Researcher: The surface this minibinder covers is a set of strands and their neighbouring loops on a bacterial Imm33-like domain-containing protein.

The target sequence, which may be one domain of that protein, is: MENSPYKEIQMDVCHRFRAPYYDCGWNLKLGISRNVRTGLLPIRGVRTPPENGTSGWYIWAGEEMSQAEDFFVPLHTRHIPHWCKIVIPYLGLAPGWRFIVTPDYEDVWHKDNTEE

The starting binder, 94 residues long, is: QVTVRSMDELEAYLAEVVERRQAAIRAADPARARRLFLRVGFTILFLLKQIRNGRKGAEEGRLRYAGPVDPARVSRLAEEFTRRLREAYEEAER

Predicted complex (target, then binder):
């Protein structure tokens, strides 16, 4: 069993949004953009179905997304505290879930629930 | 589920989605307009990124894309649809 030091915080977020909890894949890889380290906001995440060695997470910053092939780089999830601590509570959301967060804004939804 | 099988069909589908979302953004109060803009931009851009990266059966919401990929065209669609959504959001803020 892979243990995340943040499981309780992640379950709390899932309960608050009535979302199922799914293990964050602490020792798995995720895709993350380098621009999360620049202070750019908001921070966005989407969890796709996990593949070999990945948690399914893609994380980036800003209102736009570069289409460059190297925009997302692999990162082991356990290194997220050094890259982008604000996302940690949301990493327990199940595949299909998305978030957009800043210090003052929080939105969490499922891909089938886009408000139209 | 809607499955589209060509770049022409993809563009037509997304253009209609963008048009409906532009109307919704323009009609919304400021907080709702912001939420709609952020969610729709996210959704469309991530879908287009998946398609550009060659993921089979790329999907978002009700759409699945199962056609050939033209990366340059995908990039142009991402830029154009982002511009349209931002235009509606900026109008709603006025």
């Amino acid at each position: 069993m892979e243990n995340s030091p943040y499981k309780e915080i992640q379950m709390d977020v899932c309960h608050r949004f009535r979302a199922p909890y799914y293990d964050c894949g602490w020792n798995l890889k995720l895709g993350i953009s380098r621009n999360v380290r620049t202070g750019l906001l908001p921070i966005r995440g989407v969890r796709t179905p996990p593949e070999n060695g990945t948690s399914g997470w893609y994380i980036w910053a800003g209102e736009e997304m570069s289409q460059a092939e190297d925009f997302f780089v692999p990162l082991h999830t356990r290194h997220i505290p050094h890259w982008c601590k604000i996302v940690i509570p949301y990493l327990g959301l199940a595949p299909g879930w998305r978030f957009i967060v800043t210090p003052d804004y929080e939105d969490v939804w499922h891909k089938d629930n886009t408000e139209e | 589920q809607v499955t589209v099988r060509s770049m022409d069909e993809l563009e037509a589908y997304l253009a209609e989605v963008v048009e409906r979302r532009q109307a919704a953004i323009r009609a919304a109060d400021p907080a709702r307009a912001r939420r709609l803009f952020l969610r729709v931009g996210f959704t469309i851009l991530f879908l287009l990124k998946q398609i550009r990266n060659g993921r089979k059966g790329a999907e978002e919401g009700r759409l699945r894309y199962a056609g050939p990929v033209d990366p340059a065209r995908v990039s142009r669609l991402a830029e154009e649809f982002t511009r349209r959504l931002r235009e509606a959001y900026e109008e709603a803020e006025r």

What does that surface offer?

Modeller: The target's strands mix aromatic and aliphatic side chains, including Val46, Tyr58, Trp60, Ile100 and Trp109, with the charged Arg44, Arg98 and Asp107. Beside them are a loop containing Glu63 through Phe72 and a tail ending in Glu115 and Glu116. The binder meets this surface mostly with its second helix. All the structures and binding effects we discuss are computed, and none has been measured.

Researcher: Call the best design at any point the parent. What happens with Arg39→Ala, in helix 2 of the starting binder?

Modeller: It is predicted to be strongly deleterious. In the parent, Arg39 forms a salt bridge with target Asp107 and lies against target Trp109. Alanine has neither the charge nor the reach for that. The mutant cannot be placed reliably on the target, so blaming those losses is an inference from the parent alone. Arginine stays.

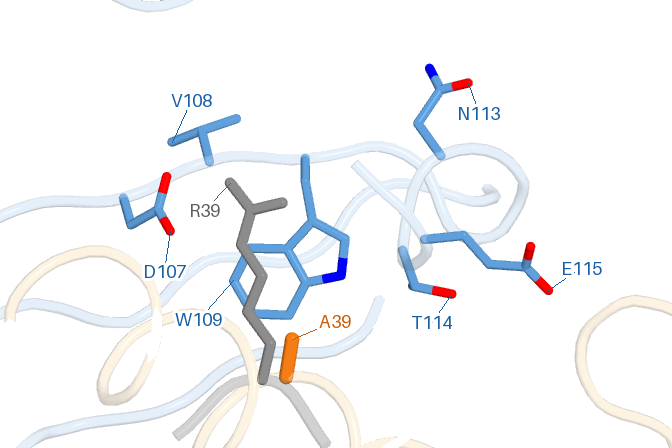
Binder Arg39→Ala, with the old side chain in gray, the new one in orange, and target residues including Asp107 and Trp109 in blue. Throughout, dashed lines are the polar contacts of just the one model drawn; some don't hold up in repeat predictions, and the text doesn't count them.

Researcher: What about Thr82→Arg in helix 3?

Modeller: That ranks about the same, so the parent stands. Threonine only grazes target Glu64, whereas arginine rests against it and forms a salt bridge. However, binder Leu45 and Arg86 lose their own contacts with Glu64, which suggests that the glutamate simply changes partners.

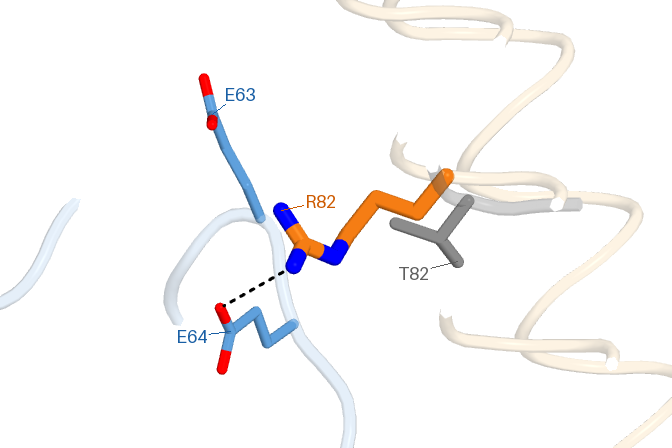
Binder Thr82→Arg with target Glu63 and Glu64.

Researcher: And Val40→Tyr in helix 2?

Modeller: It comes out ahead in the prediction and becomes the parent. Valine has no lasting contact with the target, but tyrosine reaches Thr114 and Glu115 in the target's tail and hydrogen-bonds to Glu115. Binder Arg32 and Arg35 also gain hydrogen bonds to the tail's backbone, while binder Arg86 loses its salt bridge with target Glu64. A long ring with a polar tip plausibly helps settle the tail against the helix.

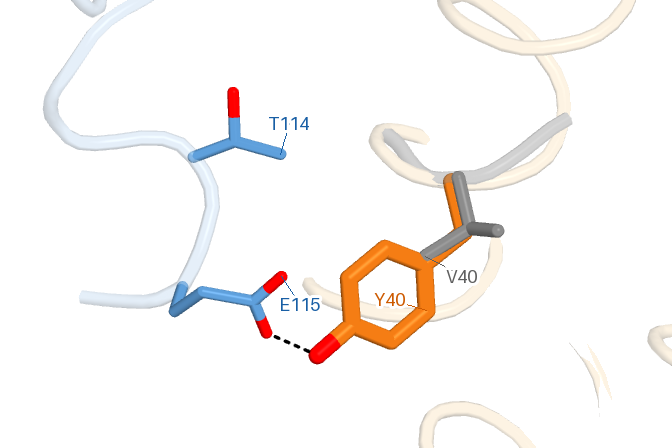
Binder Val40→Tyr with target Thr114 and Glu115.

Researcher: With Tyr40 in place, how does Arg35→Gly in the same helix fare?

Modeller: It ranks worse and is dropped. Arg35 leans on target Asp107 and hydrogen-bonds to the backbone of target Glu116, while glycine only brushes target Tyr105. Binder Arg32 also loses its bond to the backbone of target Glu115, and binder Arg34 comes away from Tyr105. The missing side chain probably matters, and glycine's flexibility may loosen the helix too.

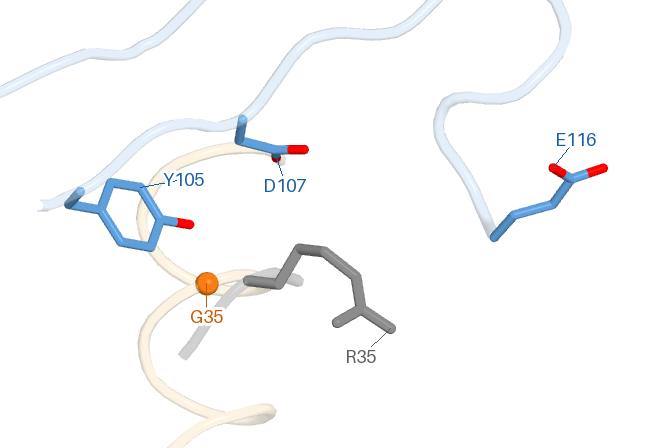
Binder Arg35→Gly with target Tyr105, Asp107 and Glu116.

Researcher: What does Arg86→Asn do in helix 3?

Modeller: It is predicted to be neutral and is not kept. The salt bridge from Arg86 to target Glu63 disappears, and asparagine finds no steady partner. That ion pair seems to contribute little, as often happens when water competes for both charges.

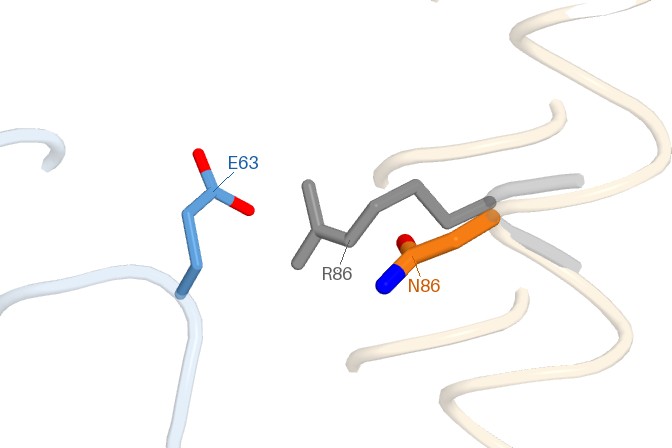
Binder Arg86→Asn with target Glu63.

Researcher: Back in helix 2, what about Lys49→Trp?

Modeller: This substitution is predicted to stabilize the complex, and it joins Tyr40 in the parent. Lysine lies along target Met65, Gln67 and Phe72 and hydrogen-bonds to the backbone of target Ser66, Gln67 and Ala68. Tryptophan keeps that packing, still has hydrogen bonds with Gln67 and Ala68, and also reaches target Tyr58. Elsewhere, binder Asn53 meets target Glu69 and binder Ala78 meets Gln67, though binder Phe46 leaves Met65. The broad indole probably fills this partly aromatic site better while still offering a hydrogen-bond donor.

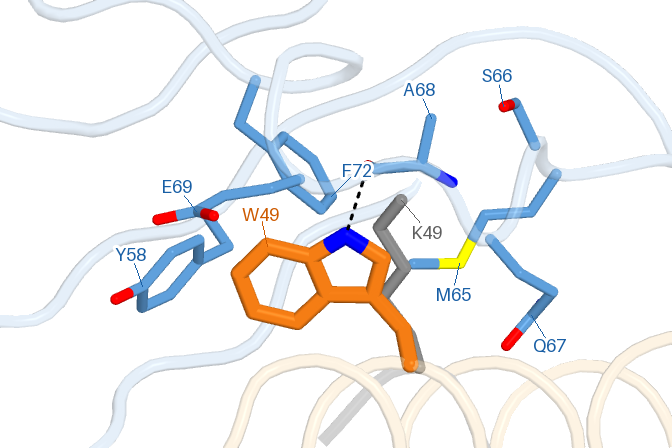
Binder Lys49→Trp with target residues including Tyr58, Met65, Gln67, Ala68 and Phe72.

Researcher: How does Phe42→Asp, in the middle of helix 2, compare with that parent?

Modeller: It comes out level in the prediction, so it is not adopted. Phenylalanine spreads across target Arg44, Gly45, Val46, Trp60, Arg98, Ile100 and Trp109. Aspartate still touches Trp60 and Trp109 and forms a salt bridge with Arg44. Binder Phe37 and Leu38 also gain contact with target Glu63 and Ile100, respectively. These additions may offset the loss of the ring.

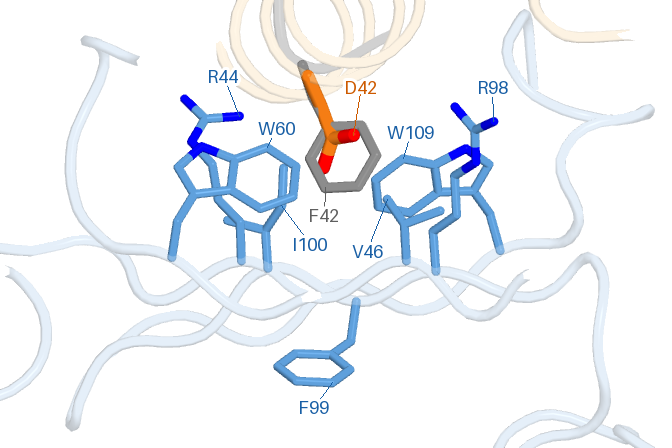
Binder Phe42→Asp with target residues including Arg44, Trp60 and Trp109.

Researcher: And Glu59→Ser, in the binder loop after helix 2?

Modeller: Predicted affinity is essentially unchanged, and so the parent remains. Glu59 has only a glancing contact with target Lys111, and serine has no persistent one, so there seems little to lose. Binder Phe46 picks up target Phe72 without evident benefit.

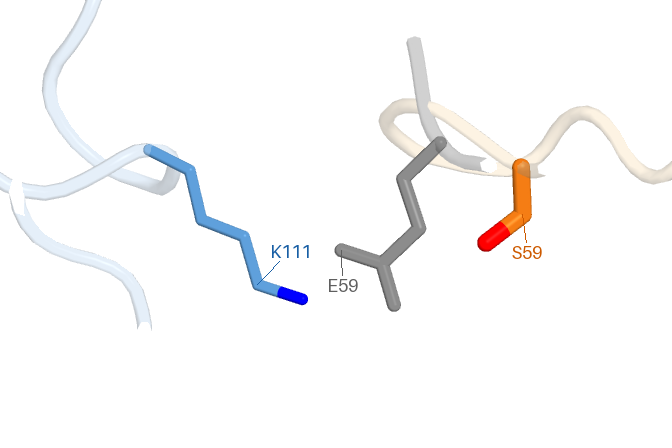
Binder Glu59→Ser with target Lys111.

Researcher: What is the result for Tyr40→Pro?

Modeller: It is expected to reduce affinity, and tyrosine stays. Proline gives up the contacts with target Thr114 and Glu115, and binder Arg32 and Arg35 lose their hydrogen bonds to the tail's backbone. Gains elsewhere, including a salt bridge from binder Glu60 to target Arg98, do not make up the difference. Releasing the tail is a likely cause, and proline, which lacks a backbone NH, may also strain helix 2.

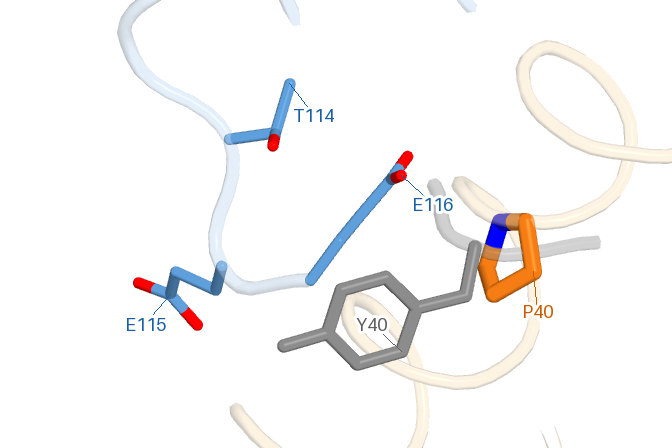
Binder Tyr40→Pro with target Thr114, Glu115 and Glu116.

Researcher: How about Phe42→Ile?

Modeller: The mutant ranks alongside the parent and does not replace it. Isoleucine retains contact with target Arg44, Trp60, Ile100 and Trp109 but loses Gly45, Val46 and Arg98, the last of which pairs with binder Glu60. The site apparently does not require an aromatic ring.

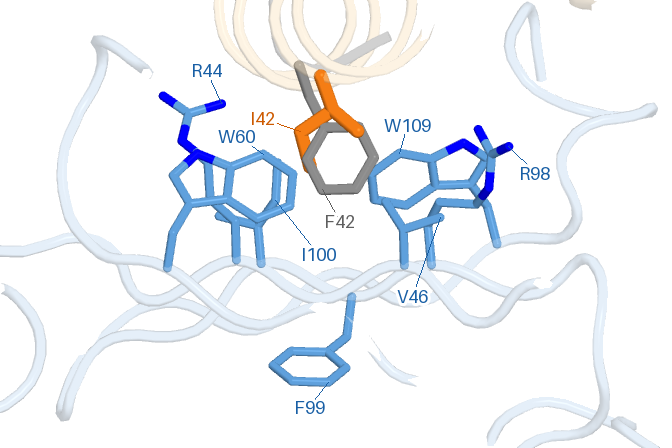
Binder Phe42→Ile with target residues including Arg44, Trp60, Ile100 and Trp109.

Researcher: And Tyr40→Lys?

Modeller: That comes out behind in the prediction and is set aside. Although the target's tail is acidic, lysine makes no stable contact where tyrosine holds Thr114 and Glu115. Binder Arg35 loses its hydrogen bond to the backbone of target Glu116, and binder Arg39 loses those it makes in this parent to the backbone of target Asn113 and Thr114. Taken with valine and proline, this suggests that tyrosine's shape and hydroxyl provide a fit that opposite charge alone cannot.

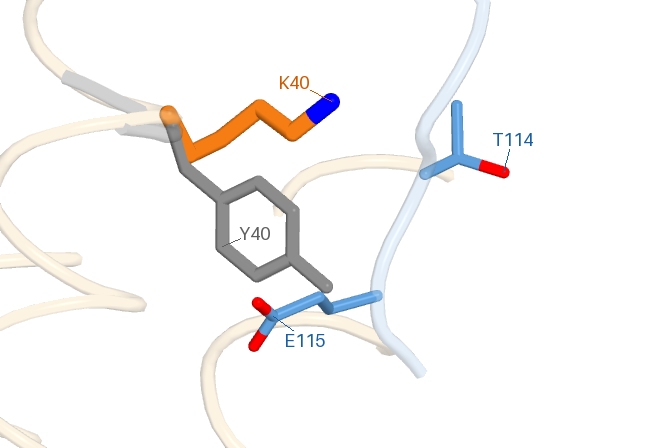
Binder Tyr40→Lys with target Thr114 and Glu115.

Researcher: Over in helix 1, what does Arg21→Ala do?

Modeller: Its predicted effect is neutral, and the parent is unchanged. Arg21 has a salt bridge with target Glu115 in this parent, and alanine makes no lasting contact. The bridge may be dispensable because helix 2 already holds that part of the tail.

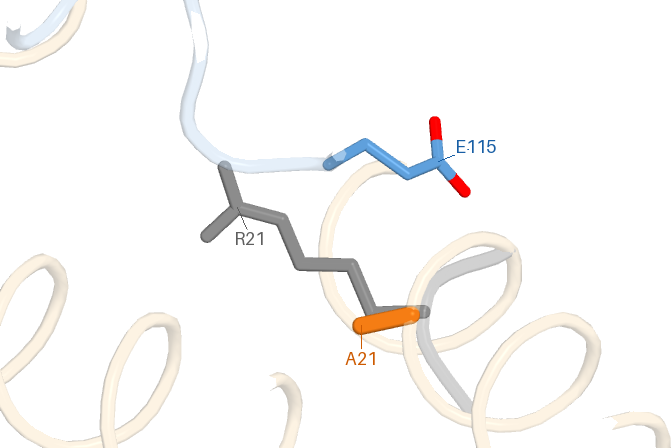
Binder Arg21→Ala with target Glu115.

Researcher: What about Arg39→Phe in helix 2?

Modeller: It is predicted to destabilize the complex greatly, so arginine is retained. Phenylalanine still sits against target Trp109 and Thr114, but it cannot form the salt bridge to target Asp107 or the hydrogen bonds to the backbone of target Asn113 and Thr114. Binder Arg32 also loses its bonds to the tail, and binder Arg34 leaves target Tyr105. New salt bridges from binder Arg35 to Asp107 and from binder Arg21 to target Glu116 do not rescue it. Since both alanine and phenylalanine fare so poorly, arginine's charged, hydrogen-bonding tip is probably what this position needs.

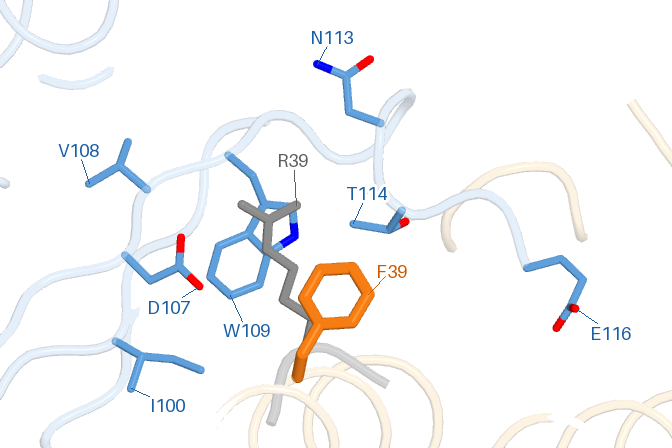
Binder Arg39→Phe with target residues including Asp107, Trp109, Asn113 and Thr114.

Researcher: How does Glu59→Gln fare in the loop?

Modeller: It ranks about even with the parent and is not carried forward. Removing the charge ends the faint contact with target Lys111, while neighbouring binder Glu60 forms a salt bridge with target Arg98. The charge at binder position 59 appears unimportant in this parent.

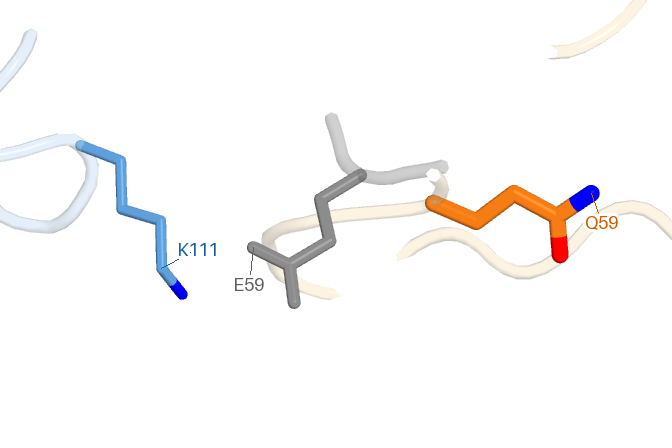
Binder Glu59→Gln with target Lys111.

Researcher: And Arg62→Asp, also in a binder loop?

Modeller: The charge reversal is predicted to be neutral, leaving the parent as it is. Neither side chain engages the target steadily, which probably explains the indifference.

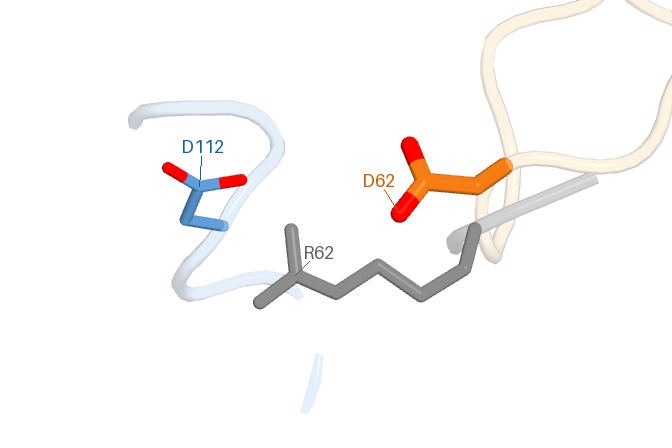
Binder Arg62→Asp with target Asp112.

Researcher: What happens with Glu59→Leu?

Modeller: It comes out neither ahead nor behind in the prediction and is not kept. Leucine skims target Arg98 where glutamate skims target Lys111. Binder Phe46 gains contact with target Phe72, and the backbone of binder Leu38 loses its hydrogen bond to target Arg44. The leucine seems to find no hydrophobic pocket.

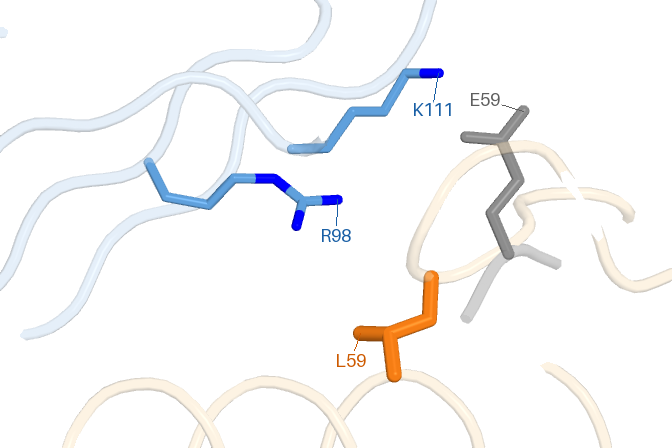
Binder Glu59→Leu with target Arg98 and Lys111.

Researcher: And Glu59→Phe?

Modeller: No real change in affinity is expected, so glutamate stays. The ring loses the marginal contact with target Lys111 and finds no regular partner. Binder Glu60 now touches and hydrogen-bonds to target Thr114, but it also approaches the like charge of target Glu115, and those effects may cancel.

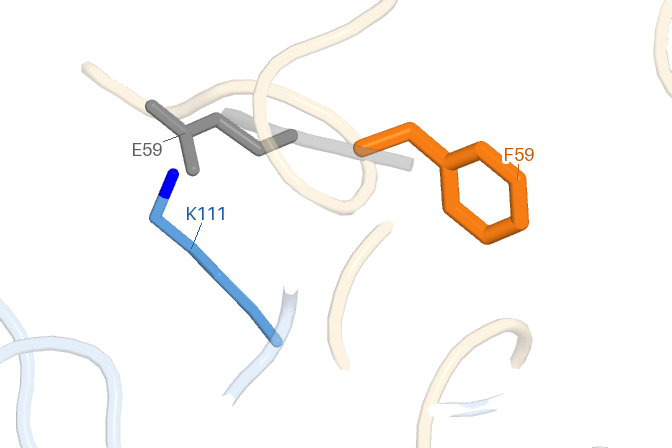
Binder Glu59→Phe with target Lys111.

Researcher: What about Arg55→Val, in the loop just past helix 2?

Modeller: It ranks much like the parent, which stays in place. Valine loses the hydrogen bond that Arg55 makes to target Tyr58 in this parent, while binder Glu60 pairs with target Arg98. The lost bond may be minor or it may be compensated, and the contacts do not say which.

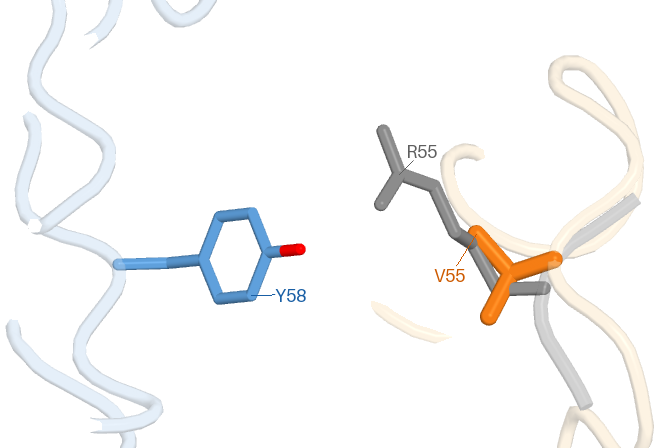
Binder Arg55→Val with target Tyr58.

Researcher: How does Phe42→Gln compare?

Modeller: It is predicted to be beneficial and becomes the parent. Glutamine stays in contact with target Arg44, Val46, Trp60 and Ile100, gives up the ring's contacts with target Arg98 and Trp109, and adds hydrogen bonds to Arg44 and the backbone of target Gly45. Binder Phe46 also gains target Phe72, but that occurs in neutral mutants too. Phenylalanine and isoleucine offer only packing here, and aspartate offers a salt bridge with less packing. Glutamine's advantage may be that it preserves much of the packing while satisfying polar groups on the strand.

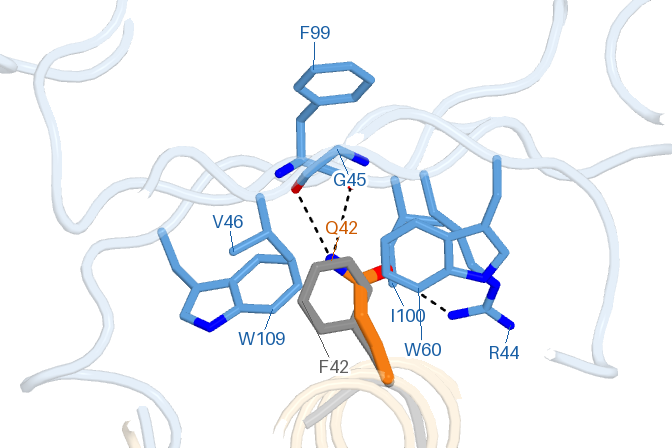
Binder Phe42→Gln with target residues including Arg44, Gly45, Val46, Trp60 and Ile100.

Researcher: Which design ranks best overall?

Modeller: The one carrying Val40→Tyr/Phe42→Gln/Lys49→Trp. It ranks far better than the starting binder, and its interface is predicted with confidence.

Its sequence is: QVTVRSMDELEAYLAEVVERRQAAIRAADPARARRLFLRYGQTILFLLWQIRNGRKGAEEGRLRYAGPVDPARVSRLAEEFTRRLREAYEEAER

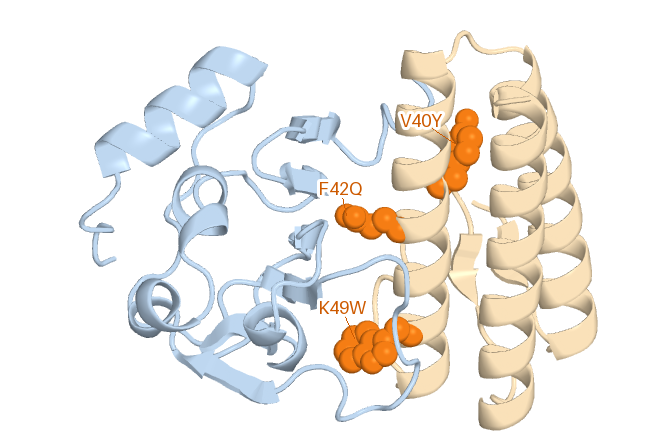
The whole final complex, with the target in pale blue, the binder in pale orange and the side chains of Val40→Tyr/Phe42→Gln/Lys49→Trp as orange spheres.

Researcher: So what does this target want from a binder?

Modeller: The predictions favor an interface carried by helix 2, with side chains that both pack and hydrogen-bond. Binder position 39 is the most sensitive of those varied and calls for arginine, which links target Asp107, Trp109 and the tail's backbone. Tyrosine at binder position 40 engages the same tail, supported by binder Arg35. At binder position 42, glutamine suits the mixed polar and hydrophobic patch around target Arg44 and Trp60. At binder position 49, tryptophan spans target Tyr58 and the loop from Met65 to Phe72. Binder Leu38 and Phe46 also sit in the modelled interface, but no substitution tests them.

The predictions disfavor alanine or phenylalanine at binder position 39, glycine at 35, and valine, proline or lysine in place of Tyr40. They are largely indifferent to the substitutions made at binder positions 21, 55, 59, 62, 82 and 86, although Glu59 pairs with target Arg98 in the final design and is not varied in that setting. Adding or removing a salt bridge outside helix 2 makes little predicted difference, so the favored design concentrates on fitting that helix to the target's strands, loop and tail.